Mutating an antibody Fv against a DUF1120 protein

The target was a DUF1120 domain-containing protein from Pseudomonadota, with this sequence: MKKVLALTLLSCAALSAGTANAQSAEIRVTGKIVPDACQASFSNGGNVDYNVISSDKLKNDLVTKLEPRRLSLSVTCNAASKVSLKMTDNRSGTAAGGAGDGYDFGLGGKNTGSYTLELASATSDGDAATVLTDTSGDGTWTNDLTGFKADGSFRKSFATGAATTPGAYATVTSDIVVSPVINKLSELDIGQGIDLDGSATLELAYL

The starting Fv, numbered sequentially along each chain, was: VH: QVQLVQSGAEVKKPGASVKVSCKAFGYTFTDYGIHWVRQAPGQGLEWVGWIKTDDGETNYAQKFQGRVTMTRDTSISTAYMELSRLRSDDTAVYYCARDVEGVDIFDIWGQGTMVTVSS VL: DIQMTQSPSSVSASVGDRVTIACRASESIIQWLNWYQQRPGKAPQLLIYARALLMSGVPSRFSGSGSGTDFTLTINSLQPEDFATYYCQQVQKGIATFGGGTKLEIK

Here is the predicted structure of the unmutated complex.
Amino acid sequence: MKKVLALTLLSCAALSAGTANAQSAEIRVTGKIVPDACQASFSNGGNVDYNVISSDKLKNDLVTKLEPRRLSLSVTCNAASKVSLKMTDNRSGTAAGGAGDGYDFGLGGKNTGSYTLELASATSDGDAATVLTDTSGDGTWTNDLTGFKADGSFRKSFATGAATTPGAYATVTSDIVVSPVINKLSELDIGQGIDLDGSATLELAYL
Amino acid sequence: QVQLVQSGAEVKKPGASVKVSCKAFGYTFTDYGIHWVRQAPGQGLEWVGWIKTDDGETNYAQKFQGRVTMTRDTSISTAYMELSRLRSDDTAVYYCARDVEGVDIFDIWGQGTMVTVSS
Amino acid sequence: DIQMTQSPSSVSASVGDRVTIACRASESIIQWLNWYQQRPGKAPQLLIYARALLMSGVPSRFSGSGSGTDFTLTINSLQPEDFATYYCQQVQKGIATFGGGTKLEIK
């Protein structure tokens, strides 16, 4: 049977905090069996919140950059493993204000804006790591790209030292740099306000 | 029309100083930064420094620290760049450019001021 | 400081050709790369910002792409007026750095 690597970070166990007044007590044994040896997690639960953005900060005829925000990514494996990462946009079709070159993830809504995701400051087993990208899925790795394509077509992996192909590591860390742009104010209808509602899924696979 | 208009060409001897002006028209001067960029004959663009027009904060390229001073006069919407202790390799066209805060582009450029340093 | 490296330093091409110009940053600049065109005797003009966004009035034959450290400017169907020098640029925390330029000569 083929191993299906789907890394879903779930906290599903809920202990009922309601203690009975009766003379009974409950032990709950919970957990989740996962099919792979590696797990990925994000700092702050993967949440990046820009709170309230005044329209006074937006530009009428140019897109407006928001301050980039960083999440920490940690991939921890039971044993040294070669892994690849890709991102898939859960708001496909809503990216706006971008060039349409595939790097733009959607912020939801009609045409609110877009954001990019890229890896930075990567380490593997405690050593500085180079980000590798396979742009075509053919196992040819380049080291000059750090951004994810929103359709998941780029796979990312890591190398340390002088290596030019993916290494096997027990721990990989990296920053994820989130860099949003808001569409031209002249193209937005902000009468009721506009929510930023981006969402992307990290998929981990074994090489 | 939004534009930046610079002072005229200057010929200076080594050791002198030059002060180039950059006057803004058609927009609120204090809403945008002013950068200075130079270009020696036949060469590429070289960033000299930047001034925030609202409070006068400056940042200079390391190469020019101690020789350049950038100022502005908000009452006449004008930025200035003064370069001291001139030498022959300071011969260049000096441009001012408007910085769009929150976008980080130079969207409007002055026409350039030729500064020639020769003995 | 971030260093910006352009290649090639010059290129000759014919009207109608496709031309690609490369720019590499010494460290990641995310997506915040700008492209300028400078015609002889003129001030630079902004063509493209945020790697790929065209300024108003820039013809659609110009396009940009890239991410992180490696970026390209592409001119599809080269026209006589595209004879110029092209500069990439980044700006972070008020500090700007330009590439060395690429001179495009029309055959």

Every structure and outcome described here came from a model's prediction, and none from an experiment.

The first candidate, light L53S, was predicted to weaken binding sharply. The leucine, in CDR-L2, had rested against target V63 and G98, and with serine there the Fv could not be placed reliably. A small polar side chain probably left that nonpolar patch uncovered.

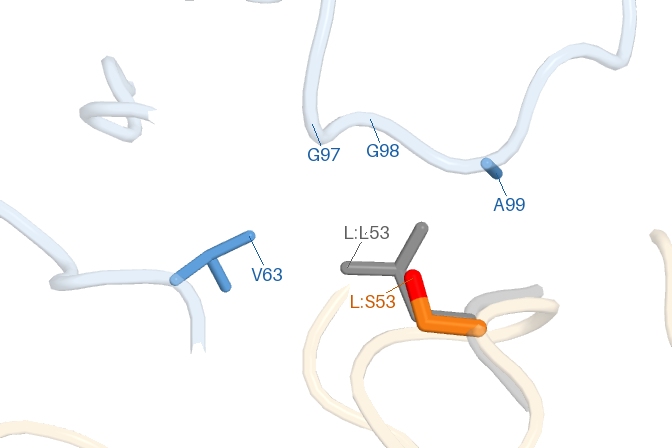
Light L53S is shown by target V63, G97, G98 and A99, with the old side chain gray, the new one orange and the target blue. Dashes in these pictures mark polar contacts in a single prediction; some don't hold up in repeat predictions, and the text doesn't count them.

With light L53Q, predicted affinity decreased. Glutamine still reached target V63, and it added hydrogen bonds to the backbone of target G97 and G98. Such bonds have to compete with water, and here they apparently did not repay the loss of leucine's hydrophobic fit.

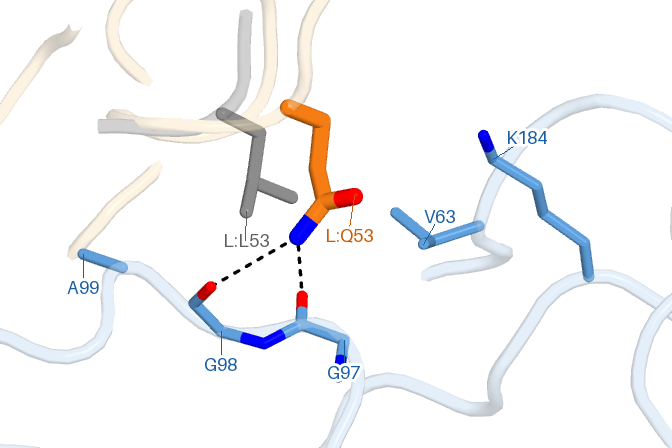
Light L53Q is shown among target V63, G97, G98 and A99.

Next came heavy G102D, light W32I and light A52I, and the modelled interface deteriorated badly. The glycine had shared a backbone hydrogen bond with target K65, the tryptophan had covered target K65 and V181, and the alanine had touched target A99. No dependable complex emerged. Losing the aromatic ring was one plausible cause, but the mutations could not be separated.

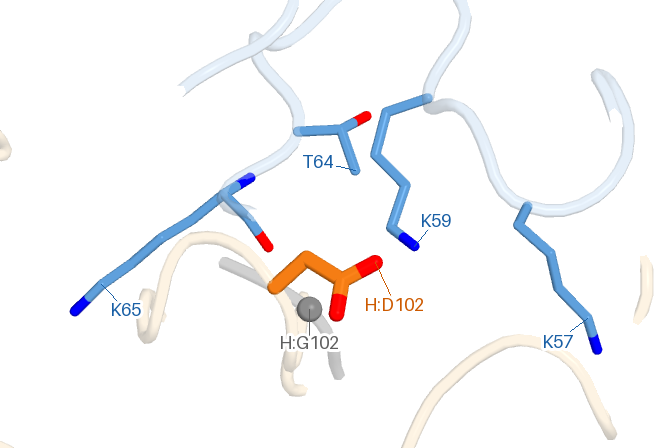
Heavy G102D appears with target K57, K59, T64 and K65.

Predicted binding was weaker with heavy E101N, in CDR-H3. Both glutamate and asparagine bonded to target K59 through their own backbone, so the contacts did not explain the difference.

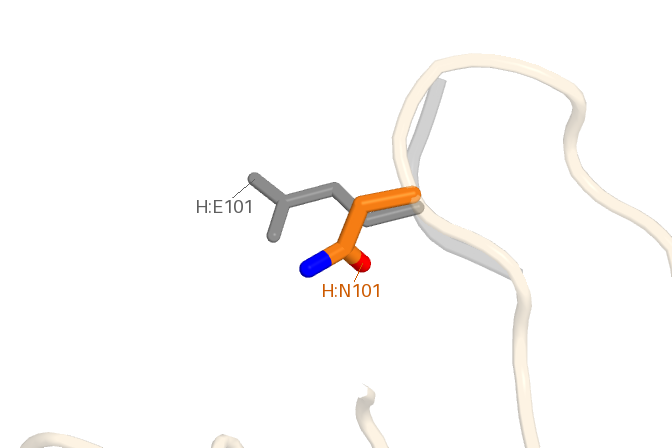
Heavy E101N appears with no target residue near enough to draw.

Combining heavy E101D, heavy I105H and light Y49R greatly decreased predicted affinity. The glutamate's backbone had bonded to target K59, while the isoleucine and the framework tyrosine had both leaned on target L62. The tyrosine had also touched target V63 and bonded to its backbone. The candidate found no convincing position, perhaps because histidine and arginine were too polar for this hydrophobic stretch.

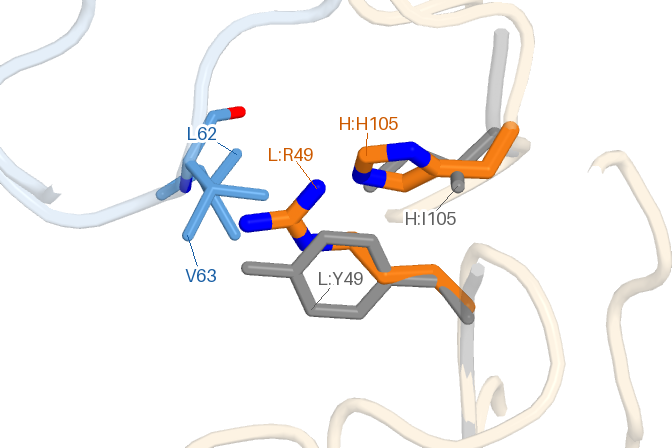
Light Y49R and heavy I105H are laid onto the earlier design's pose beside target L62 and V63.

Heavy V100I, heavy E101D and light W32F together made predicted binding much weaker. The two heavy residues had met target K59, and the tryptophan target K65 and V181. Each mutation preserved its chemical class, yet the placement of the Fv became uncertain, suggesting that finer details of shape or polarity mattered at one or more of these positions.

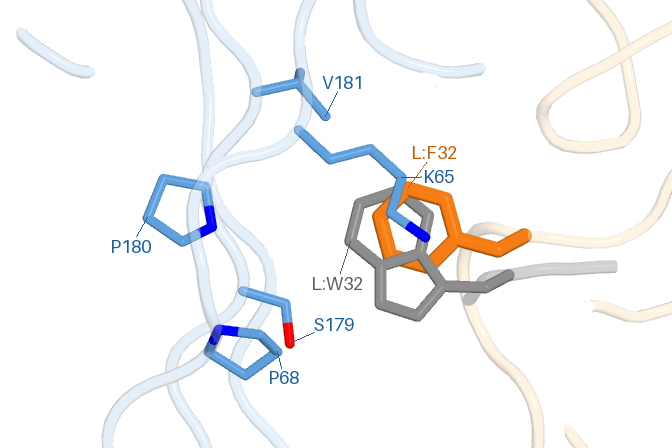
Light W32F is shown with target K65, P68, S179, P180 and V181.

A candidate carrying heavy V100L, heavy G102N and light Q31I was predicted to weaken binding greatly. The heavy positions had contacted target K59 and K65, respectively, and the glutamine had lain against target T116 while bonding to the backbone of target S179. An isoleucine side chain cannot make that bond, but without a trustworthy structure the cause stayed open.

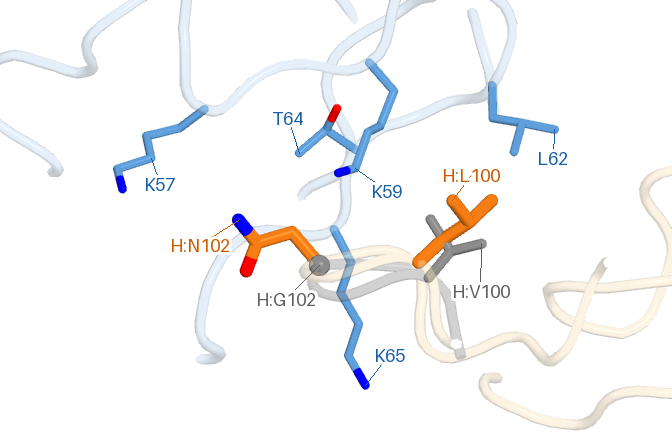
Heavy G102N and V100L appear near target K57, K59, L62 and K65.

With light I30Y, R51K and L53T, the modelled interface deteriorated. Tyrosine kept isoleucine's contacts with target P68 and V177. Lysine retained arginine's salt bridge to target D101 and touched target A99, but lost the bridge to target D104 and the contact with target Y103. Threonine let go of target V63 and only grazed target G97 and G98. That lost packing may have contributed, given the earlier results at light 53.

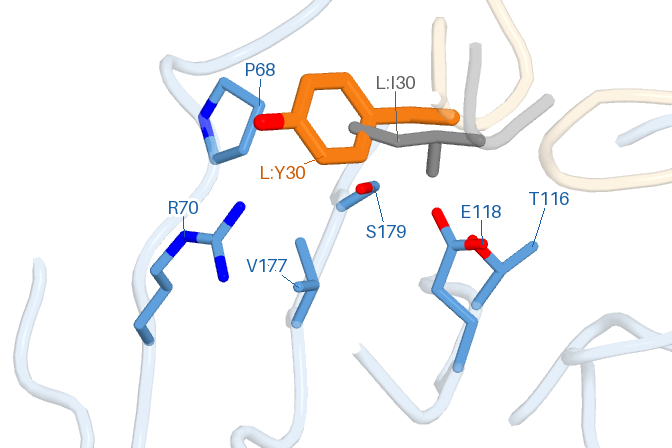
Light I30Y is shown with target P68, T116, E118 and V177.

For heavy D104R, light Y49F and light R51H, predicted binding was far weaker. The aspartate had formed a salt bridge with target K65, the tyrosine had bonded to the backbone of target V63, and the arginine had paired with target D101 and D104. No reliable arrangement was found. Reversing one charge, removing a hydroxyl and largely neutralizing another charge could each have contributed.

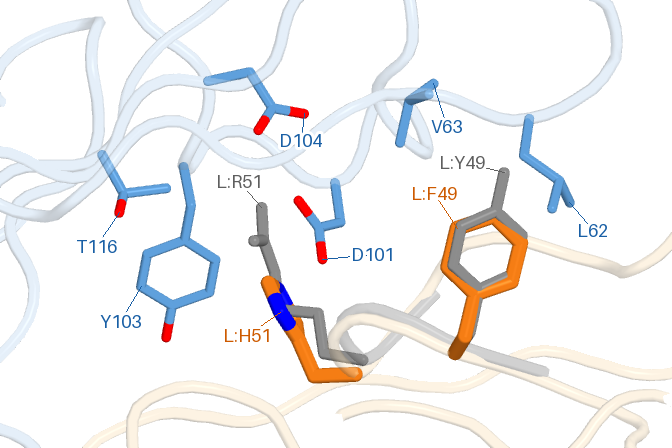
Light R51H and Y49F are laid onto the earlier design's pose near target L62, V63, D101 and D104.

Light I30G, in CDR-L1, increased predicted affinity. Isoleucine's packing against target P68 and V177 disappeared, and the glycine backbone formed a hydrogen bond to target E118. The side chain was evidently dispensable, and removing it may have let the loop settle more comfortably. This replaced the starting Fv as the best design so far, and the mutation was carried forward.

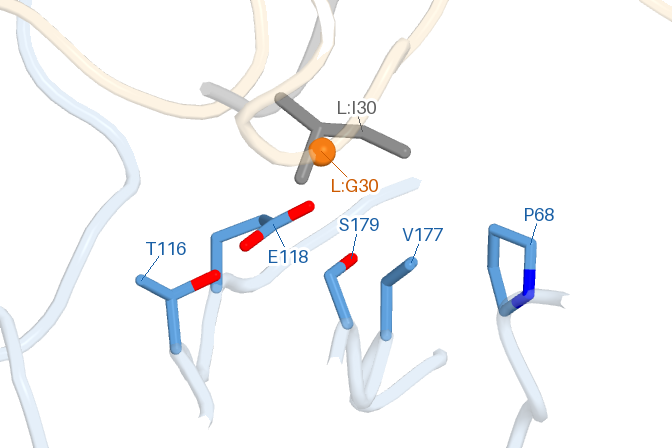
Light I30G is shown with target P68, T116, E118 and V177.

On that background, heavy D104Y, in CDR-H3, was predicted to weaken binding severely. Tyrosine could not reproduce the aspartate's salt bridge to target K65, and the complex was left poorly defined. The lysine probably needed a compact, negatively charged partner, which a bulky neutral ring could not supply.

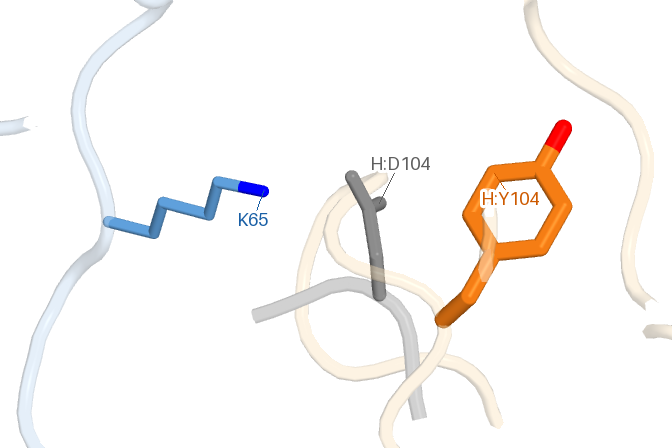
Heavy D104Y appears beside target K65.

When light Q31I, A52S and L53F were tried on the best design so far, predicted affinity decreased steeply. Isoleucine stayed against target T116 but lost glutamine's hydrogen bond to the backbone of target S179. Serine touched target A99 as alanine had, while phenylalanine kept target V63 and shifted from target G98 to G97. The missing bond was one plausible cost, and an awkward fit of the larger ring was another.

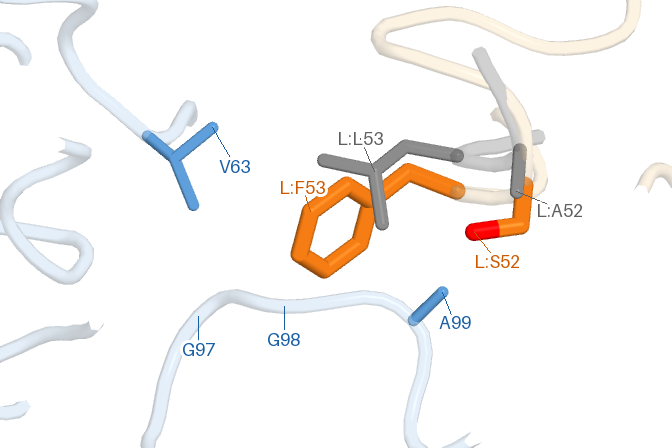
Light L53F and A52S are shown by target V63, G97, G98 and A99.

The next candidate combined heavy G102E, light Q31H and light R51L, and its modelled interface deteriorated markedly. The glycine and glutamine had bonded to the backbone of target K65 and S179, respectively, and the arginine had touched target A99 and bridged to target D101 and D104. The new contacts could not be established. Leucine offered those acidic residues no charge to pair with, although either of the other mutations might also have hurt.

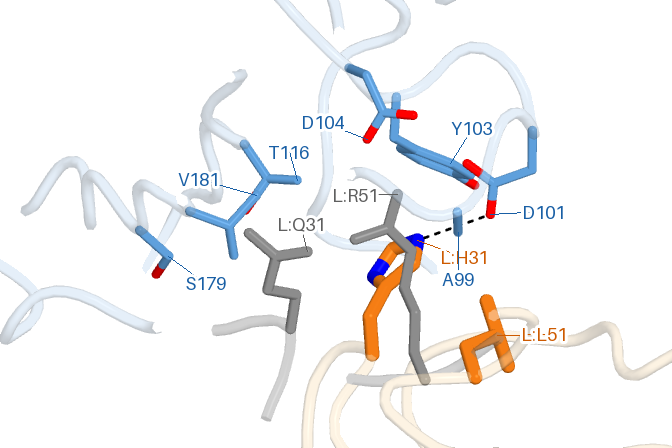
Light Q31H and R51L appear with target D101, D104, T116 and S179.

With heavy D104H, predicted binding was much weaker than for the best design so far. The aspartate that had paired with target K65 was gone, and the Fv had no dependable position. Histidine is mostly uncharged at neutral pH, so this result, like the one for tyrosine, pointed to the importance of the salt bridge.

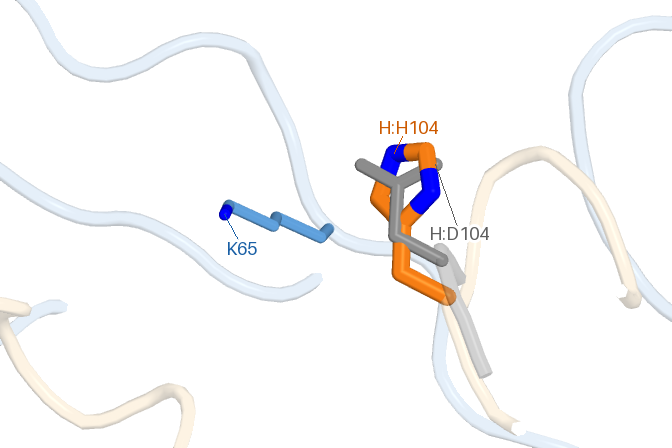
Heavy D104H is shown next to target K65.

Heavy G102N, light W32Y and light R51K were then combined, and the modelled interface improved greatly. Asparagine preserved glycine's backbone bond with target K65 and added a hydrogen bond to the backbone of target K57. Tyrosine gave up tryptophan's contact with target V181, but lay against target K65, P68 and S179 and bonded to the backbone of target L66 and P180. Lysine kept the contact with target A99 and the salt bridge to target D101, losing the bridge to target D104. The backbone bond from heavy E101 to target K59 also disappeared.

The new bonds to the target backbone plausibly outweighed those losses. Tyrosine offers a ring for packing together with a hydroxyl, which the isoleucine and phenylalanine tried there lacked. Still, no mutation could take the credit alone, and heavy G102N and light R51K had each appeared, in different company, in a candidate with weaker predicted binding. All three mutations were kept.

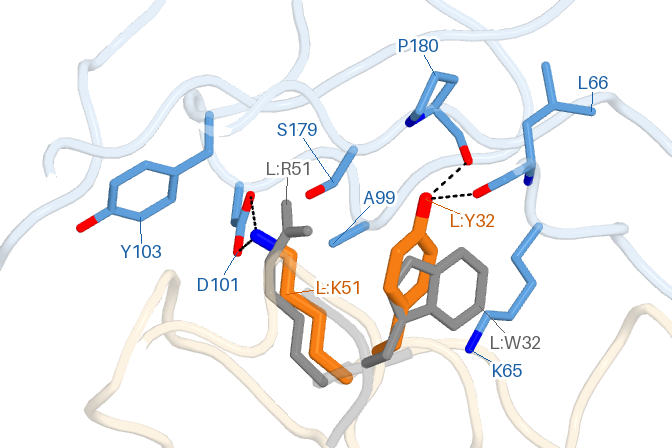
Light W32Y and R51K are shown with target K65, L66, A99, D101, S179 and P180.

That candidate was the best overall, with far stronger predicted binding than the starting Fv. It carried heavy G102N and light I30G, W32Y and R51K, and its sequence was: VH: QVQLVQSGAEVKKPGASVKVSCKAFGYTFTDYGIHWVRQAPGQGLEWVGWIKTDDGETNYAQKFQGRVTMTRDTSISTAYMELSRLRSDDTAVYYCARDVENVDIFDIWGQGTMVTVSS VL: DIQMTQSPSSVSASVGDRVTIACRASESIGQYLNWYQQRPGKAPQLLIYAKALLMSGVPSRFSGSGSGTDFTLTINSLQPEDFATYYCQQVQKGIATFGGGTKLEIK

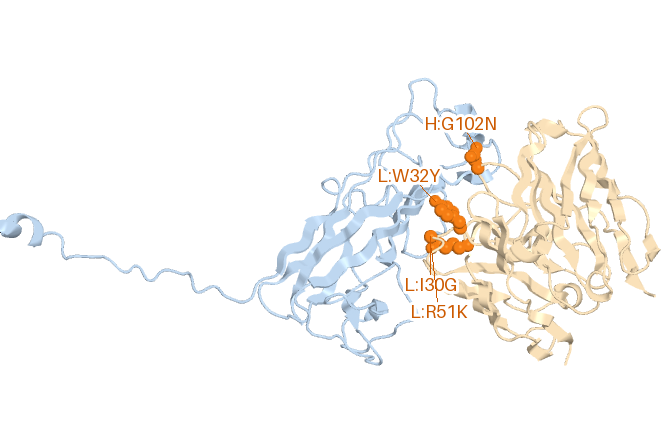
The whole final complex is shown with the target pale blue, the Fv pale orange and the side chains that differ from the start as orange spheres.

Taken together, the predictions favored a binder that surrounded target K65, with an aspartate at heavy 104, a backbone bond from heavy 102 and an aromatic ring at light 32. The best combination had asparagine and tyrosine at the latter two positions, both able to bond to the target backbone, as glutamine did at light 31. The predictions also favored hydrophobic cover for target L62 and V63, supplied by heavy V103 and I105 and light Y49, L53 and M55, although only light 53 was tested alone. The favored designs kept a positive side chain at light 51 facing target D101. Glutamate was preferred to asparagine at heavy 101, and glycine to isoleucine at light 30.

The clearest things to avoid, by these predictions, were removing the negative charge at heavy 104 and putting a polar side chain at light 53. Extra hydrogen bonds accompanied higher predicted affinity when the salt bridge to target K65 and the hydrophobic cover over target L62 and V63 both stayed in place.